Substitutions in an antibody Fv against ribosomal protein uL6

The binder covered a patch of bacterial large ribosomal subunit protein uL6 made up of a loop, the strands beside it and a neighbouring helix. All structures and outcomes here were computed predictions, and none was measured.

Target sequence: MSRVGKQQIMIPAGVVAEVQPGLVKIKGPKGELQRIIDKRVTVNLTDGVLTCDVKNKENKTERALWGTFASHLKNMVIGVTQGFKKQLEINGVGYKVAMQGTDLKLEVGFSHSVIFKIPTGIKATVEKNQIALEGIDKELLGKTAAELRAVKKPEPYKGKGIKYLDEVVRRKAGKAVKGGS

Starting Fv: VH: QVQLPESGPRLVKPSETLSLTCSVSGESISSSGRYWTWIRQHPGKGLEWIGNIYGSDKIYYSPSLKTRLTISIDTSKNQFYLRLNSATAADTAVYYCARDSLARVGRVLVRAGFDVWGQGTTVTVSS VL: DIVMTQSPLSLPVTPGEPASISCRSSQSLVFVNGLSLLDWYLQKPGQSPQLLIYLASYRASGVPDRFSGSGSGTYFTLKISRVEAEDVGVYYCMQSFLVPYTFGQGTKVEIK

Predicted starting complex, target first:
């Protein structure tokens, strides 16, 4: 049984959910999201509670889909009410970040600047060496943040690069003093 | 159709300044965030990157030439320039100007190679 | 400086047959998203160089599909599936990962 799939998603005041055949829409103070409903998933809205179900809860594939879709619905409700935010920082001597229009211009030790294109639905802002990404679509935000970090992942030894603000960059446990001699 | 003819003196005396012009036609030199580049080829040898310029605010020089090298741009004439002070015989080469291309791959715009080259101009440094 | 080493330096070919050129870099050229900052150029006799391949495997506009690039990191290959007479000249790999950009020594391809 998927514990995540069983969850009941309470629709808060100020949020409107609409369930149509094959489509769910959720509108709130920060915007509107919609999602196509997989053929194997049923979405119900009853008394301000959003739930989803699958035909065969004993099937591993359908049970995983059930949990995944329930999480999507919950995140849609949170996104249109609170929104999501992800913060990153750029570290290293000579490394810089600045806005270029709605996009980011990065200096990260390459022979030229790198322009990182911010997708529609995400807002980027820059303060010194910190980058804030905001949006109502949690999946798009997470993907965008991961792609930004991947431009220059933190180095294991000196920690230079782009990291999540709360990320502890794993250093190798000291350098290897002896290779078996 | 973008073209990048090079021009300048064919003979330069040792210790004098090597000066070349790249005239850009078919595209504004100030448009679209491109790097404009100088490359040279010594007699019977391969290619050597010299440096590039992006607008008025970003210039990269080959470290081996940096102390003698100036690259500049004149947007009103749609030209960019190479000046190499204190020329020696080792500076004898065919000099090319080239345009960096840009490609979008996923979320990033990156440099994608020199997609347009000039015809080349031979400069000889000799007494 | 990143050293680029090509092999072979001279490559006699028969038209209609395949050809292959390798290029090694003294350090990894891996950029963002697993892309490698490696170009291939052809300089035909008496001409300026022309771009064939960028980012290790992307063909430049107008380049025939008999040319292909592969490889990542420190080892790269340019292949010509069926050599034509017009393919003679000197082939160069180049890295743009760090300043200065550096070229390989060149591979002279000629009809035998």

Binder residues are marked HC (heavy chain) or LC (light chain), and unmarked residues belong to the target. Numbering runs sequentially along each chain and follows no antibody scheme. At the start, CDR-H3 lay along target residues V114 to K117, while CDR-L1 and CDR-L3 met the loop at F110 and S111. Each mutant was compared with the parent, meaning the best design up to that point.

Mutant 1. HC Y35Q replaced a CDR-H1 tyrosine that packed on H112. The variant was predicted to bind more strongly and became the parent. The glutamine made no lasting contact, and the pose shifted. LC F31 reached H112, LC V32 reached V114 and LC N33 formed a backbone hydrogen bond with V151, while the salt bridge from HC K58 to E107 and hydrogen bonds to S111 and H112 were lost. Removing the ring may have let CDR-L1 settle more closely.

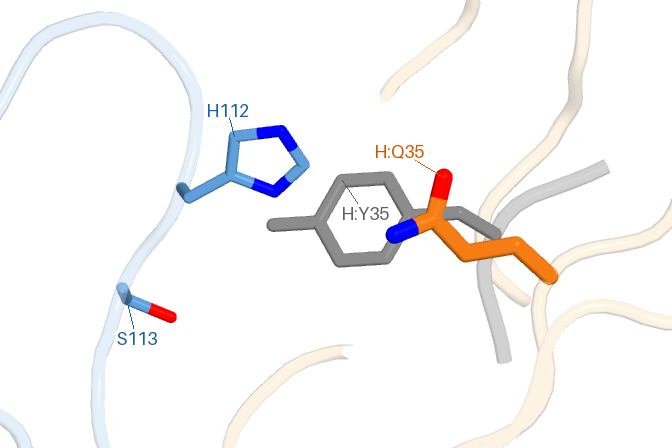
HC Y35Q near H112 and S113, with the old side chain gray, the new one orange and target residues blue. The close-ups each come from a single predicted structure, whose polar contacts are dashed; only those that persist from model to model count as bonds in the text.

Mutant 2. LC F97L changed a CDR-L3 phenylalanine that rested against F110. Carrying it, the Fv was expected to be a stronger binder, and the substitution was kept. Leucine still packed on F110, although LC N33 lost its packing on V151. The position evidently needed no aromatic ring, but the contacts did not explain the gain.

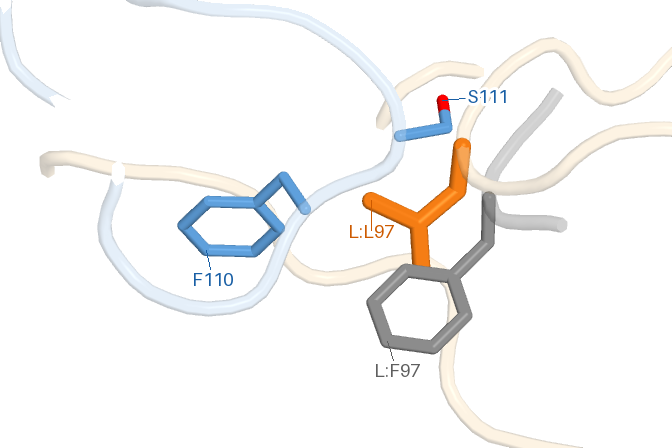
LC F97L beside F110 and S111.

Mutant 3. LC L97R replaced that same leucine on F110. Against the parent, it lost on predicted binding and was dropped. Arginine only grazed F110 and S111, and HC Y60 lost its hydrogen bond to the S111 backbone. A charged side chain was probably a poor partner for a ring that both phenylalanine and leucine had covered.

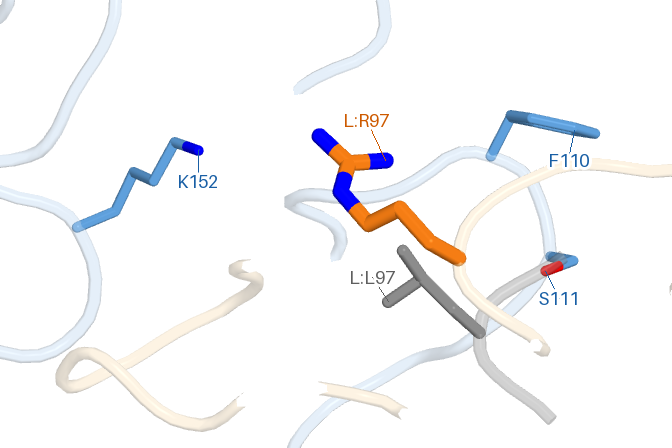
LC L97R with F110, S111 and K152.

Mutant 4. LC Y101R altered a CDR-L3 tyrosine then in faint contact with S111 and H112. The variant was predicted to bind about as strongly, so the parent stayed. Arginine packed on S111 and hydrogen-bonded to its side chain and backbone, and HC D57 gained a salt bridge to K105. Losses elsewhere, including LC F31 packing on H112, may have cancelled these gains.

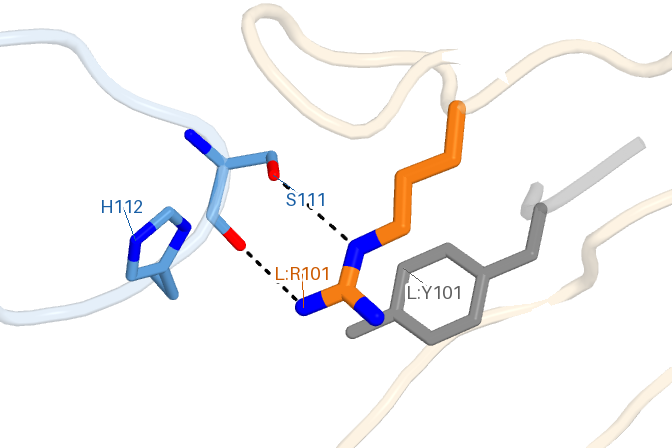
LC Y101R next to S111 and H112.

Mutant 5. LC V32T put a hydroxyl in place of one methyl on a CDR-L1 valine that packed on V114 and V151. With it, the Fv was modelled as a far weaker binder, and it was discarded. Threonine still touched V151 and hydrogen-bonded to the backbone of A150 and V151, but it no longer packed on V114. Burying a hydroxyl costs its bonds to water, which the new bonds apparently did not repay in this nonpolar spot.

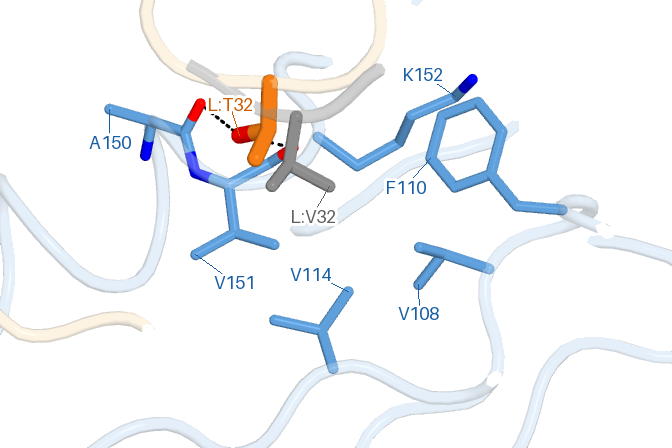
LC V32T among V108, F110, V114, A150, V151 and K152.

Mutant 6. HC A103I enlarged a CDR-H3 alanine that had no steady contact with the target. It lost heavily to the parent on predicted binding and was set aside. Isoleucine made no steady contact either, yet LC F31 came off H112 and LC V32 off V114, despite new contacts elsewhere. The effect was presumably indirect, perhaps through a change in the shape of CDR-H3.

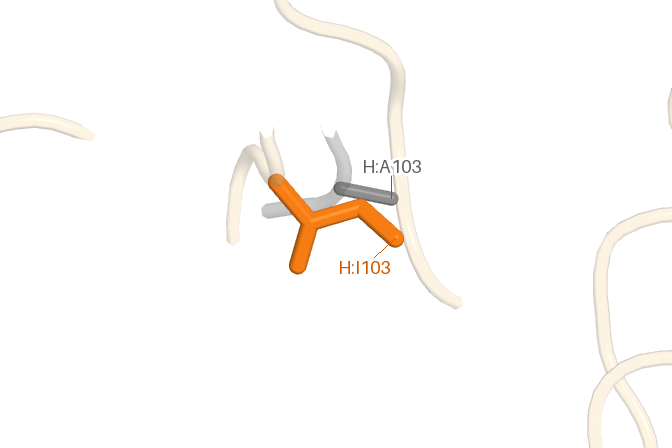
HC A103I, with no target residue near enough to draw.

Mutant 7. HC Y60W and LC V30I were made together. The CDR-H2 tyrosine had hydrogen-bonded to the S111 backbone, and the CDR-L1 valine had brushed F110. The variant was predicted to bind much less strongly, and neither substitution was kept. It could not be placed reliably on the target. Both side chains grew, so crowding was possible, but neither could be singled out.

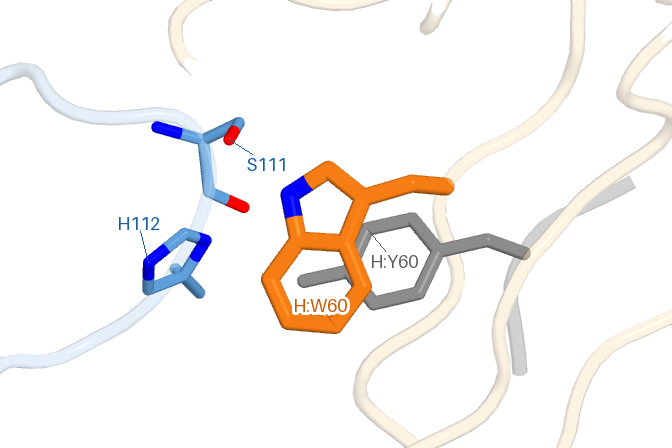
HC Y60W near S111 and H112.

Mutant 8. LC F31N removed a CDR-L1 ring that lay against F110, H112 and V114. Carrying it, the Fv was expected to be a far weaker binder, and the parent was retained. No dependable binding pose emerged. A small polar amide probably could not replace the broad nonpolar face that had joined these residues.

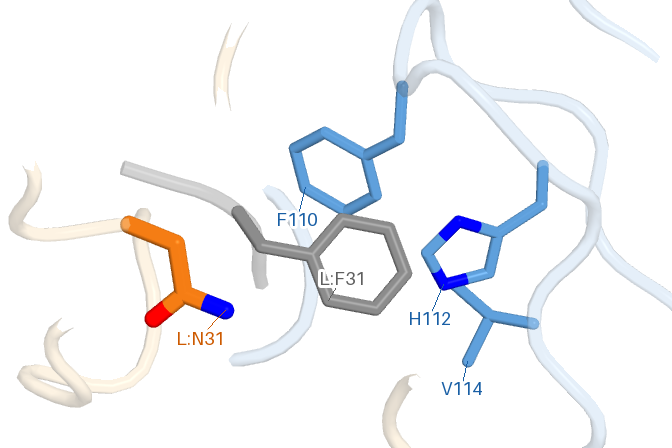
LC F31N with F110, H112 and V114.

Mutant 9. HC Y60G was paired with HC R107A. The tyrosine had bonded to the S111 backbone, while the CDR-H3 arginine had packed on F116, P119 and E147 and hydrogen-bonded to the K117 backbone. The pair roughly tied with the parent on predicted binding and was not adopted. Glycine lost contact, but alanine still touched F116 and E147 and kept the main-chain bond to K117, and LC L97 gained one to S111. Neither large side chain seemed essential.

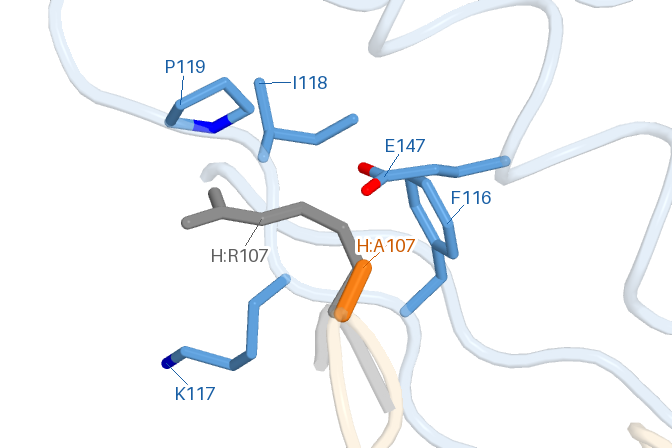
HC R107A with F116, K117, I118, P119 and E147.

Mutant 10. HC K58N and HC V108W changed a CDR-H2 lysine, which in this parent formed a salt bridge with E107, and a CDR-H3 valine that packed on V114. The variant was predicted to bind far less strongly and was abandoned. Its position on the target was uncertain. Tryptophan may have been too bulky beside V114, although the lost charge could also have contributed.

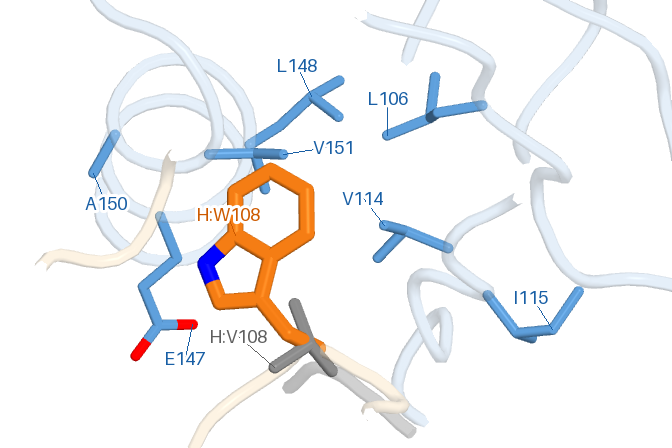
HC V108W laid onto the parent's pose, with L106, V114, I115, E147, L148, A150 and V151.

Mutant 11. HC L102Y and HC V108I both lay in CDR-H3, where the leucine had no steady contact and the valine packed on V114. With both, the Fv was modelled as a stronger binder and became the parent. Isoleucine reached F116 as well as V114, while tyrosine just skimmed S113. LC F31 gained a backbone hydrogen bond to K152, and LC L98 packed on F110. Fuller nonpolar packing may have helped, but the credit could not be divided.

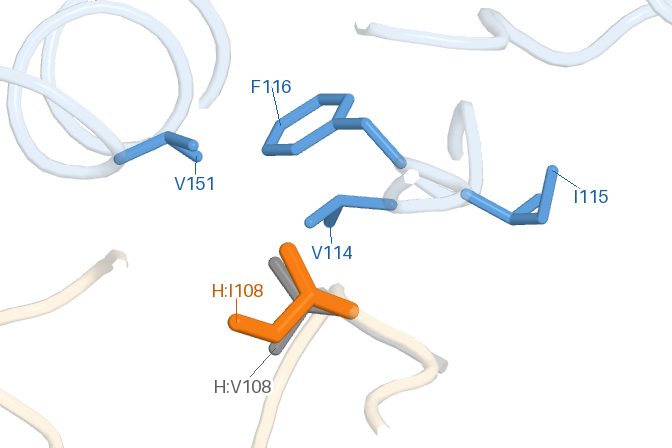
HC V108I against V114, I115, F116 and V151.

Mutant 12. LC Y101L replaced a tyrosine that by now hydrogen-bonded to H112. Against the parent, it lost on predicted binding and was dropped. Leucine hardly reached S111, and LC F31 lost its contacts with H112 and K152. Since arginine had been tolerated here, the position seemed to prefer a long side chain able to hydrogen-bond to the loop.

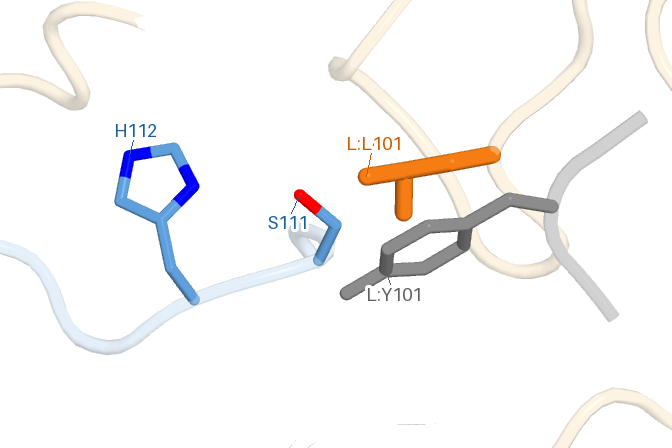
LC Y101L beside S111 and H112.

Mutant 13. HC L109V was combined with LC S96A. The CDR-H3 leucine had packed on I115 and K117 and paired its backbone with I115, and the CDR-L3 serine had bonded through its backbone to H112. The variant was predicted to bind more strongly, and both substitutions were carried forward. The smaller residues kept all these contacts, and LC Y101 added a hydrogen bond to S111. Valine favors the extended conformation of strand pairing, which may have helped, though neither substitution was tested alone.

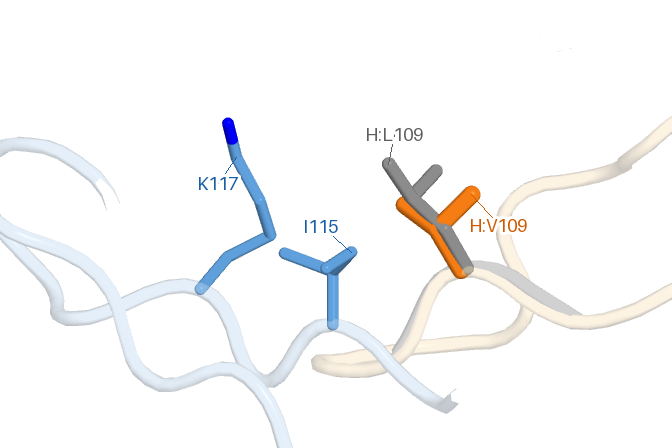
HC L109V alongside I115 and K117.

Mutant 14. HC I108V and HC V110T altered CDR-H3 residues that both packed on V114, the isoleucine also on F116. Carrying them, the Fv was expected to bind much like the parent, which stayed. The restored valine made only light contacts, and threonine hydrogen-bonded to H112. CDR-L1 lost contacts with H112, V114 and K152, perhaps offset by new heavy-chain packing on K105, E107 and H112.

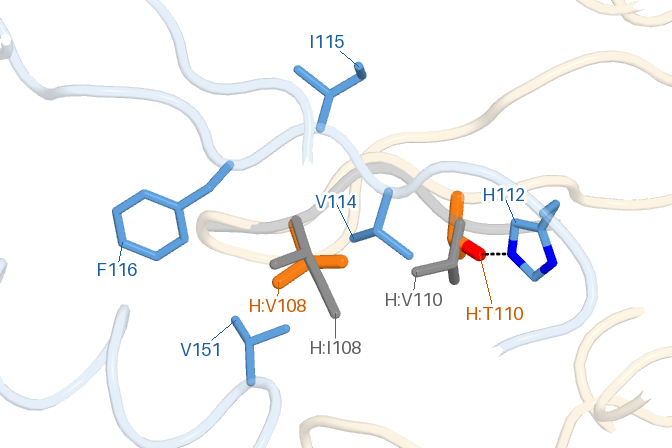
HC I108V and HC V110T with H112, V114, I115, F116 and V151.

Mutant 15. HC V110T, at the valine on V114, was next joined by LC S36N, at a CDR-L1 serine with no steady contact. The pair about tied on predicted binding and was not kept. Asparagine stayed clear of the target, while threonine again bonded to H112 and the same CDR-L1 contacts disappeared. The repetition suggested that threonine traded one set of contacts for another.

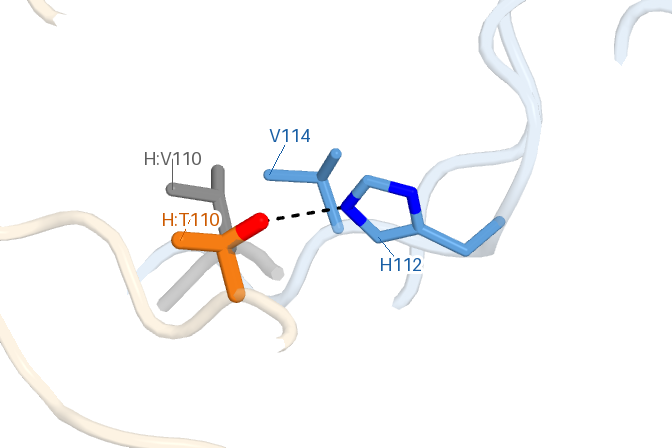
HC V110T near H112 and V114.

Mutant 16. HC R34Y changed a CDR-H1 arginine with no lasting target contact. The variant was predicted to bind about as strongly, leaving the parent in place. Tyrosine also stayed off the target, although LC Y101 gained packing on H112. The position probably lay outside the interface.

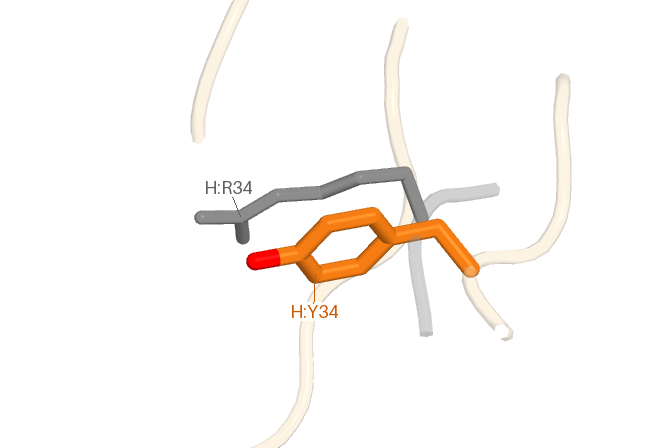
HC R34Y, with no target residue within drawing range.

The best design overall was mutant 13, which carried HC Y35Q, HC L102Y, HC V108I, HC L109V, LC S96A and LC F97L. It was predicted to bind far more strongly than the starting Fv, and its interface was modelled with confidence.

Final Fv: VH: QVQLPESGPRLVKPSETLSLTCSVSGESISSSGRQWTWIRQHPGKGLEWIGNIYGSDKIYYSPSLKTRLTISIDTSKNQFYLRLNSATAADTAVYYCARDSYARVGRIVVRAGFDVWGQGTTVTVSS VL: DIVMTQSPLSLPVTPGEPASISCRSSQSLVFVNGLSLLDWYLQKPGQSPQLLIYLASYRASGVPDRFSGSGSGTYFTLKISRVEAEDVGVYYCMQALLVPYTFGQGTKVEIK

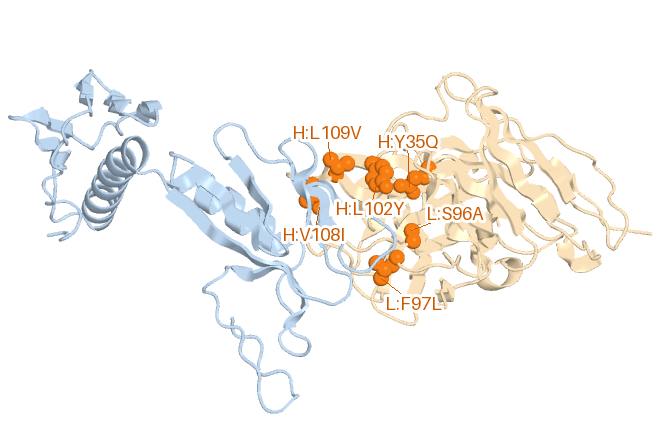
The whole final complex, with the target pale blue, the binder pale orange and side chains that differ from the start as orange spheres.

The predictions favored nonpolar cover over F110, V114 and V151, supplied by an aromatic ring at LC 31, valine at LC 32 and leucine at LC 97. Along the target strand, they favored main-chain hydrogen bonds from HC 107 and HC 109 to K117 and I115, with modest branched side chains at HC 108 and HC 109. At S111 and H112, they favored a hydrogen-bonding residue such as tyrosine at LC 101, and glutamine over tyrosine at nearby HC 35. The changes to avoid were polar or charged side chains at LC 31, LC 32 and LC 97, leucine at LC 101 and added bulk at HC 103. Tryptophan at HC 60 or HC 108 was also suspect, although each was tried only alongside another substitution.